User: A phenylalanine in a loop of small ribosomal subunit protein uS8 is the landmark of the site this nanobody is modelled against.

The target sequence: MLNDPLADALSIIKNAEIRGIHKCIIRPSSKLIGGVLTLLKEKGYLGNFEFVEDGKAGIYQVELLGSINNCGVIKPRYPIKLKEMDKWEARYLPARDFGLLILTTTDGIIAHDEARKKGIGGKLLAYVY

The starting nanobody: QGQLVESGGGLVQPGGSLRLSCADAGSTLSTSWSGWYRQAPGKERELVARINKGGFPHYADFVKGRFTISRDNAKSTLYLQMNSLKPEDTAMYYCAKLVPRPGGMPPVYWGQGTRVTVSA

Structure prediction before any mutation:
Amino acid sequence: MLNDPLADALSIIKNAEIRGIHKCIIRPSSKLIGGVLTLLKEKGYLGNFEFVEDGKAGIYQVELLGSINNCGVIKPRYPIKLKEMDKWEARYLPARDFGLLILTTTDGIIAHDEARKKGIGGKLLAYVY
Amino acid sequence: QGQLVESGGGLVQPGGSLRLSCADAGSTLSTSWSGWYRQAPGKERELVARINKGGFPHYADFVKGRFTISRDNAKSTLYLQMNSLKPEDTAMYYCAKLVPRPGGMPPVYWGQGTRVTVSA
Repeated sequence: MLNDPLADALSIIKNAEIRGIHKCIIRPSSKLIGGVLTLLKEKGYLGNFEFVEDGKAGIYQVELLGSINNCGVIKPRYPIKLKEMDKWEARYLPARDFGLLILTTTDGIIAHDEARKKGIGGKLLAYVY
Repeated sequence: QGQLVESGGGLVQPGGSLRLSCADAGSTLSTSWSGWYRQAPGKERELVARINKGGFPHYADFVKGRFTISRDNAKSTLYLQMNSLKPEDTAMYYCAKLVPRPGGMPPVYWGQGTRVTVSA
């Protein structure tokens, strides 16, 4: 089912990590998925990834590092204020600053720690730890 | 599951080096996320470095290449090699691990900490 491509992408990554697979394919590509993959690479949860043309929307080939214990989308995409960040971190992550809440914000797709530094809220997309 | 005991802290001059160790009696470091946090007086605890179950490290921005996290699975020991130490690195250093489990939020275990003081 492709009703939520981000949810599908994170499920593929989670299952591949559990099985110890070093590479997976995410299709279709999108700006949202690409932003999430970029953040996960920067935070050390994923290795390199590259866009590959497939005659449609394209795909990502993603290097897995064995870095992810769990990940998933957060539904619905709750709008959250800066002052609520501690509550949401405690709900979805096992400890403060242990893992990522991923948000869409006016500054793009960023992790909750960067959102705190910038003093902004956003909408919750996903968690990874 | 597992008790974490830190060691290797002490007094050191600026520019000096220390190697912190964290022994894990539960011997689950090879199957868990683990890392080092620090807390200076009057400040919140902050992440210093973490290493995933596959051995891939991640560092806080303030580390800037000065520290290296590593893990010896045979000895169930997590290390933090700290070089080019600055007075700003003065803090209590804690190790932590996240132990995966089926279903639910996995627990995080903390050590009691080891003190690092960087001053002339």

How do they meet?

Expert: Every structure and binding effect here is computed, with nothing measured. Numbering is sequential along each chain, not by an antibody scheme.

That phenylalanine is target F98, and binder W33, Y37 and L98 gather around it. The binder's CDR2 loop faces target K43 to Y45, L65 and S67, while CDR3 lies over a largely hydrophobic patch of target Y92, L93, P94 and Y129. This design is the incumbent until a candidate beats it.

User: What happens with G to A at position 54 in CDR2, together with L to W at position 98 in CDR3?

Expert: Predicted binding is far weaker, so neither edit is kept. Binder G54 only grazes target L65 and G66, whereas binder L98 nestles among target N69, P94, F98 and Y129. The candidate cannot be placed reliably. Tryptophan may overfill that space, or the loop may need glycine's flexibility; the paired edits leave the cause open.

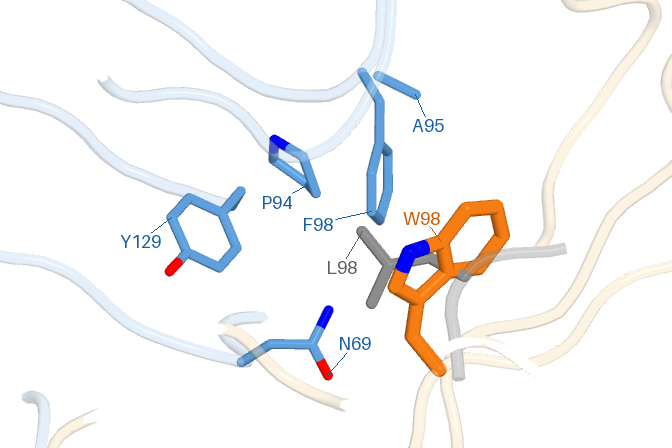
L to W at position 98, with the old side chain gray, the new one orange, and target residues including N69, P94, F98 and Y129 blue. Only one of the repeated predictions is pictured each time, with dashes for its possible hydrogen bonds; the text follows the consensus of the predictions, so the two can differ.

User: And P to V at position 106, in CDR3?

Expert: It comes out far behind in the prediction and is dropped. The proline rests against target Y129, and with valine no dependable arrangement emerges. Both are hydrophobic, so what matters is probably proline's ring, which sits well against aromatic faces and restrains the loop's backbone.

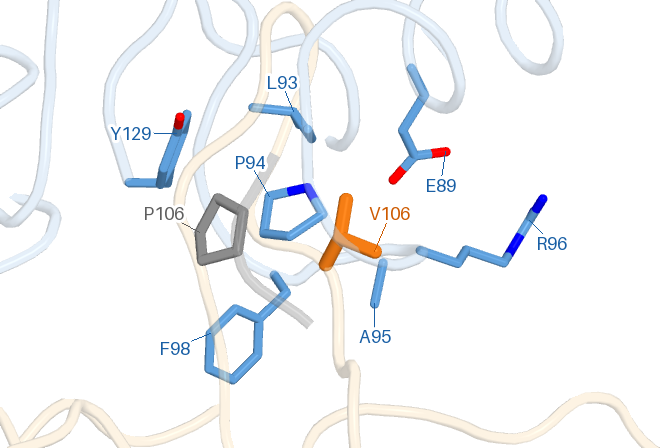
P to V at position 106, overlaid on the earlier pose near target P94 and Y129.

User: What about N to S at position 52 in CDR2, plus P to A at position 106?

Expert: The pair is expected to reduce affinity sharply, and the incumbent stays. The edits replace an asparagine that hydrogen-bonds to target S67 and the proline on target Y129, leaving the binder's placement uncertain. Either smaller side chain could be responsible, though the valine result casts suspicion on losing proline.

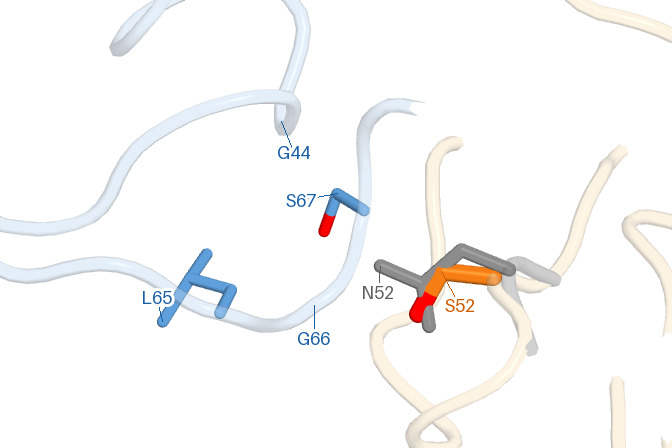
N to S at position 52, overlaid on the earlier pose near target G44 and S67.

User: How does N to L at position 52 fare?

Expert: Predicted binding is stronger, and this becomes the incumbent. Leucine gives up the hydrogen bond to target S67 but still touches that residue and also reaches target G44 and Y45. Broader nonpolar contact plausibly outweighs a bond that water could supply instead. Elsewhere, binder F56 gains target K43 and binder P100 gains target N69, while binder W33 leaves target Y45.

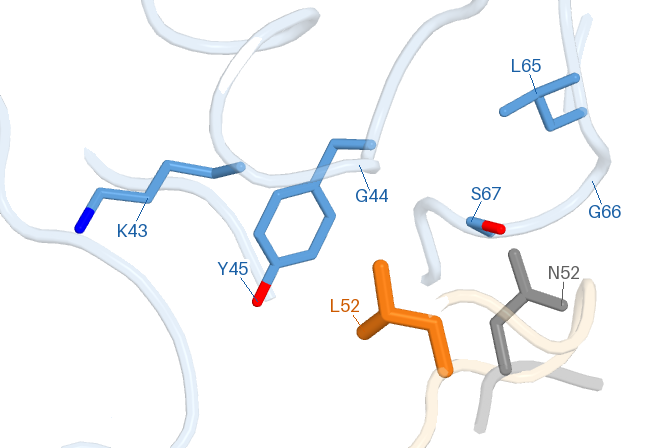
N to L at position 52, beside target G44, Y45 and S67.

User: What does F to I at position 56, in CDR2, do?

Expert: The predicted effect is negative, so phenylalanine remains. Its ring lies against target K43 and G44, while isoleucine merely brushes target G44, L65 and S67. Binder D61 also loses target K117, and binder P100 loses target N69. A flat ring seems to cover this stretch better than a short, branched chain.

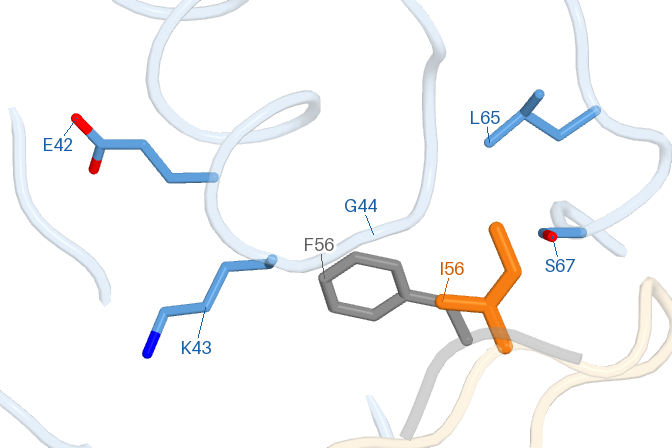
F to I at position 56, with target K43, G44, L65 and S67.

User: And W to P at position 33, in CDR1?

Expert: This edit is predicted to be helpful and is carried forward. In the incumbent, tryptophan touches only target F98; proline touches both F98 and target N69. Binder R50 gains a hydrogen bond to target Y45 and contact with F98, although binder P100 leaves N69. Removing the bulky ring may let its neighbours settle closer.

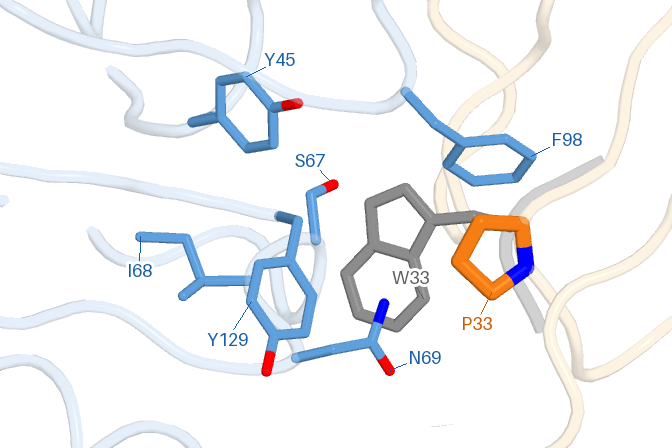
W to P at position 33, near target Y45, N69 and F98.

User: What about F to W at position 56?

Expert: The candidate falls far behind in the prediction and is set aside. Tryptophan meets target K43 and G44 just as phenylalanine does, so the local contacts don't explain the drop. Farther away, binder Y37 loses target F98 and binder R50 loses its bond to target Y45, suggesting that the larger ring disturbs the wider fit.

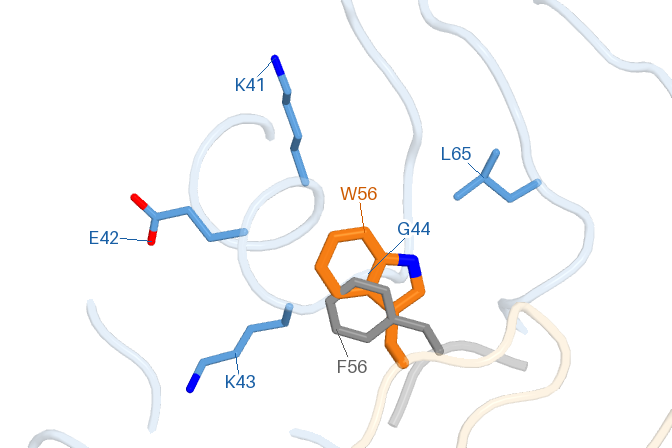
F to W at position 56, beside target E42, K43 and G44.

User: How about M to P at position 105, in CDR3?

Expert: It is predicted to be harmless but no real gain, so the incumbent keeps methionine. Proline holds on to target Y92, L93 and P94 and gives up target Y129. That last contact appears dispensable from this position.

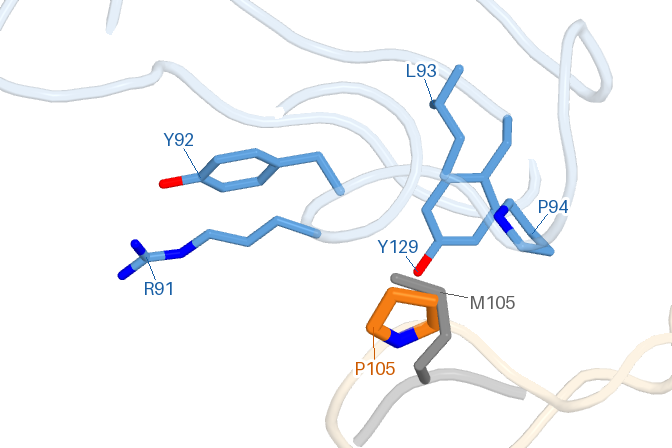
M to P at position 105, with target Y92, L93, P94 and Y129.

User: And M to G at position 105?

Expert: Predicted binding is weaker, and methionine stays. Glycine makes no lasting contact with the patch that methionine covers. Binder K53 gains a hydrogen bond to the backbone of target G66, and binder L98 picks up target N69 and Y129, apparently without making up the loss. The patch probably needs a nonpolar side chain, and glycine may also loosen the loop.

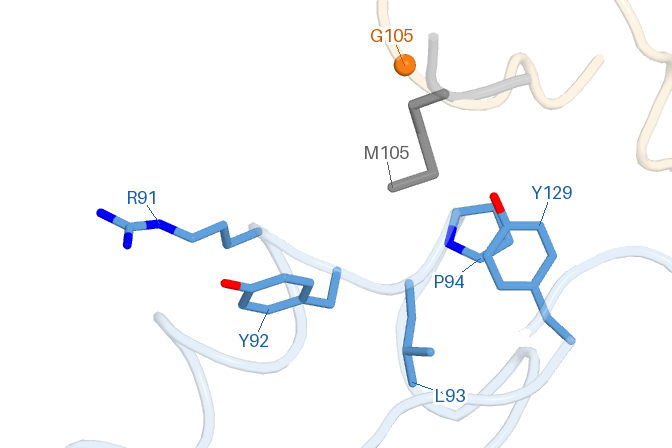
M to G at position 105, near target Y92, L93 and P94.

User: What comes of L to I at position 29 with S to E at position 34, both in CDR1?

Expert: Together they are expected to enhance affinity greatly, and both enter the incumbent. Position 29 has no stable target contact before or after. At 34, serine only skims target F98, whereas glutamate lies against it and hydrogen-bonds to target N69. Its longer chain can offer carbon to the ring and a carboxylate to the amide.

The backbone of binder G54 gains a hydrogen bond to target S67, and binder L98 gains target N69 and Y129. Meanwhile binder P33 leaves N69 and F98, and binder M105 leaves Y129. Glutamate makes the visible difference in contacts, but neither edit appears alone, so the credit belongs to the pair.

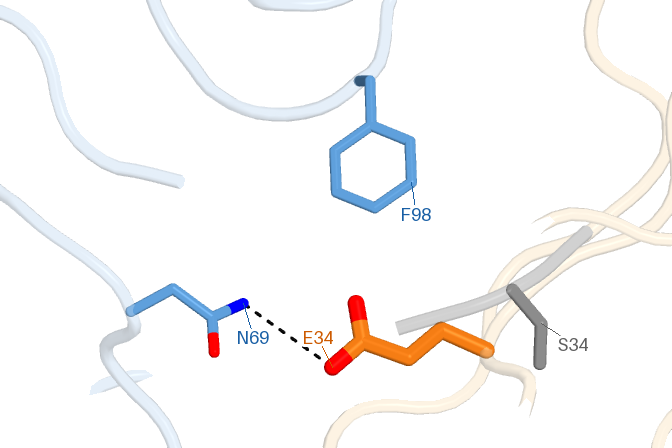
S to E at position 34, with target N69 and F98.

User: What about P to Y at position 106 and V to W at position 108, in CDR3?

Expert: The predicted effect is strongly negative, and both are discarded. In the incumbent, the proline sits on target Y129 and the valine on target P94. With the large aromatics there is no trustworthy placement. Crowding is plausible, but losing proline might be enough by itself.

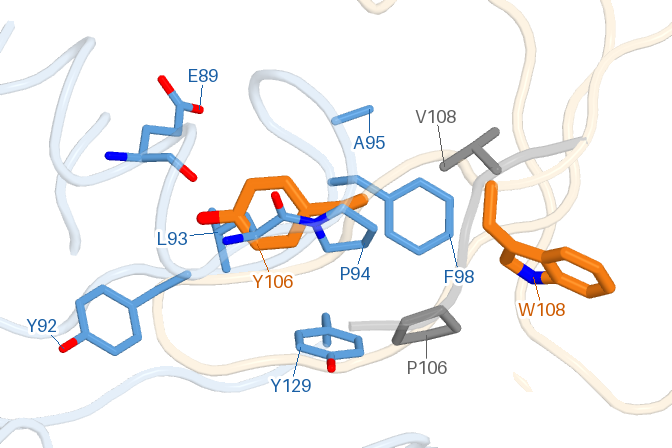
P to Y at position 106 and V to W at position 108, overlaid on the earlier pose near target P94 and Y129.

User: And L to S at position 52?

Expert: Predicted binding is much weaker, so leucine is retained. Its contacts with target G44, Y45 and S67 vanish, serine finds no steady partner, and the binder shifts. Binder E34 and Y37 both lose target F98, and Y37 loses its hydrogen bond to the backbone of target R96. Leucine thus seems to anchor the binder's overall position.

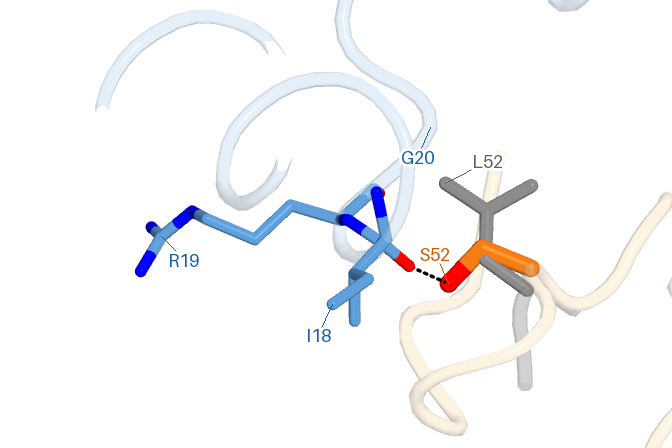
L to S at position 52, with the old binder overlaid on the new pose near target I18, R19 and G20.

User: How does M to Y at position 105 turn out?

Expert: It is predicted to be very harmful, and the incumbent stands. Methionine covers target Y92, L93 and P94, while the tyrosine candidate has no reliable pose to inspect. Since proline is tolerated and glycine falls behind, the spot may want moderate nonpolar bulk without having room for a large aromatic ring.

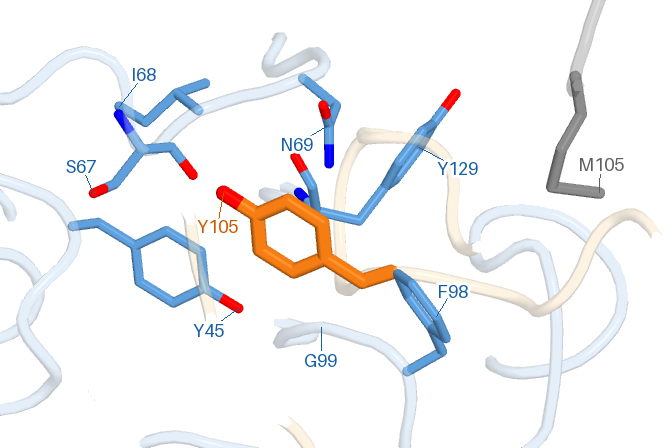
M to Y at position 105, overlaid on the earlier pose, with target N69, F98 and Y129.

User: What does F to W at position 56 do in the present incumbent?

Expert: Again it is expected to reduce affinity greatly, and it is not kept. Phenylalanine still rests on target K43 and G44, and this time the tryptophan candidate cannot be positioned with confidence. The edits at 29 and 34 apparently make no room for it.

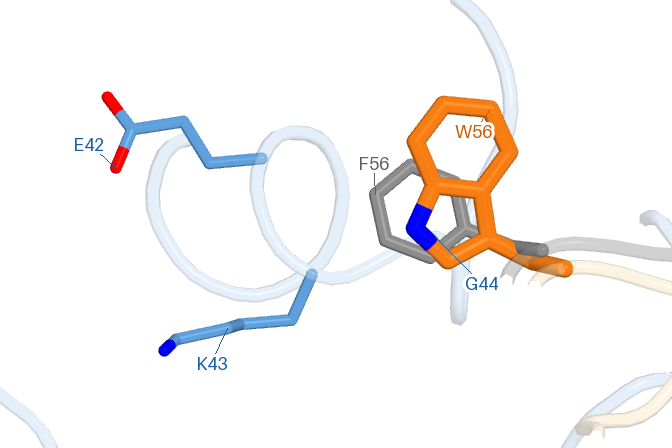
F to W at position 56, overlaid on the earlier pose beside target E42, K43 and G44.

User: And F to Y at position 56?

Expert: It comes out about level in the prediction, so phenylalanine stays. Tyrosine preserves the contacts with target K43 and G44 and adds a hydrogen bond to the backbone of target E42. That bond may only repay the cost of taking the hydroxyl out of water, leaving the shared ring to do the work.

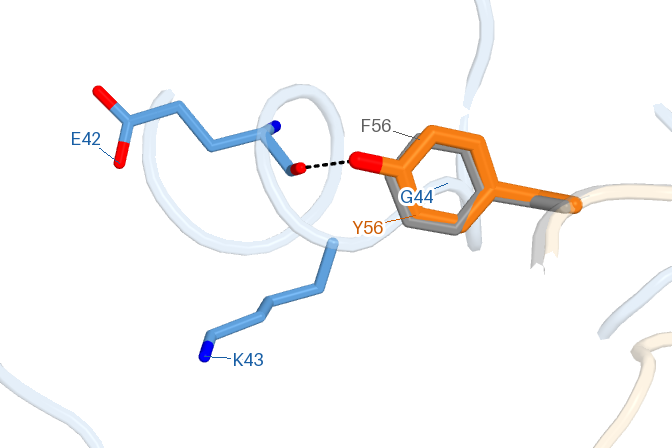
F to Y at position 56, beside target E42, K43 and G44.

User: Which design is best overall, and what does this target want?

Expert: The best carries I29, P33, E34 and L52, with a confidently modelled interface and far stronger predicted binding than the start.

Its sequence: QGQLVESGGGLVQPGGSLRLSCADAGSTISTSPEGWYRQAPGKERELVARILKGGFPHYADFVKGRFTISRDNAKSTLYLQMNSLKPEDTAMYYCAKLVPRPGGMPPVYWGQGTRVTVSA

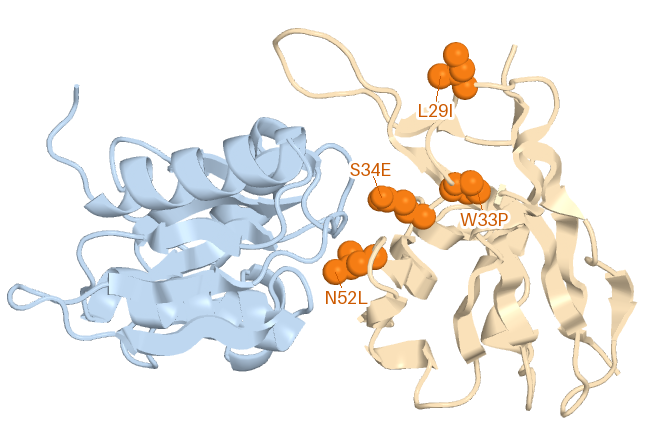
The whole final complex, with the target pale blue, the binder pale orange and side chains that differ from the start as orange spheres.

The predictions favor surrounding target F98 with binder E34, Y37, R50 and L98, the first three also hydrogen-bonding to target N69, the R96 backbone and Y45, respectively. They prefer proline to tryptophan at binder position 33, and support glutamate at 34 as a pair with isoleucine at 29.

Along target K43 to Y45, they favor nonpolar leucine at binder position 52 and a single aromatic ring, phenylalanine or tyrosine, at 56. Over target Y92 to P94 and Y129, they favor methionine or proline at binder position 105 and proline at 106.

In the binder, they disfavor serine at 52, isoleucine or tryptophan at 56, glycine or tyrosine at 105, and valine at 106. Tryptophan at 98 or 108 is also suspect, though each appears only alongside another edit.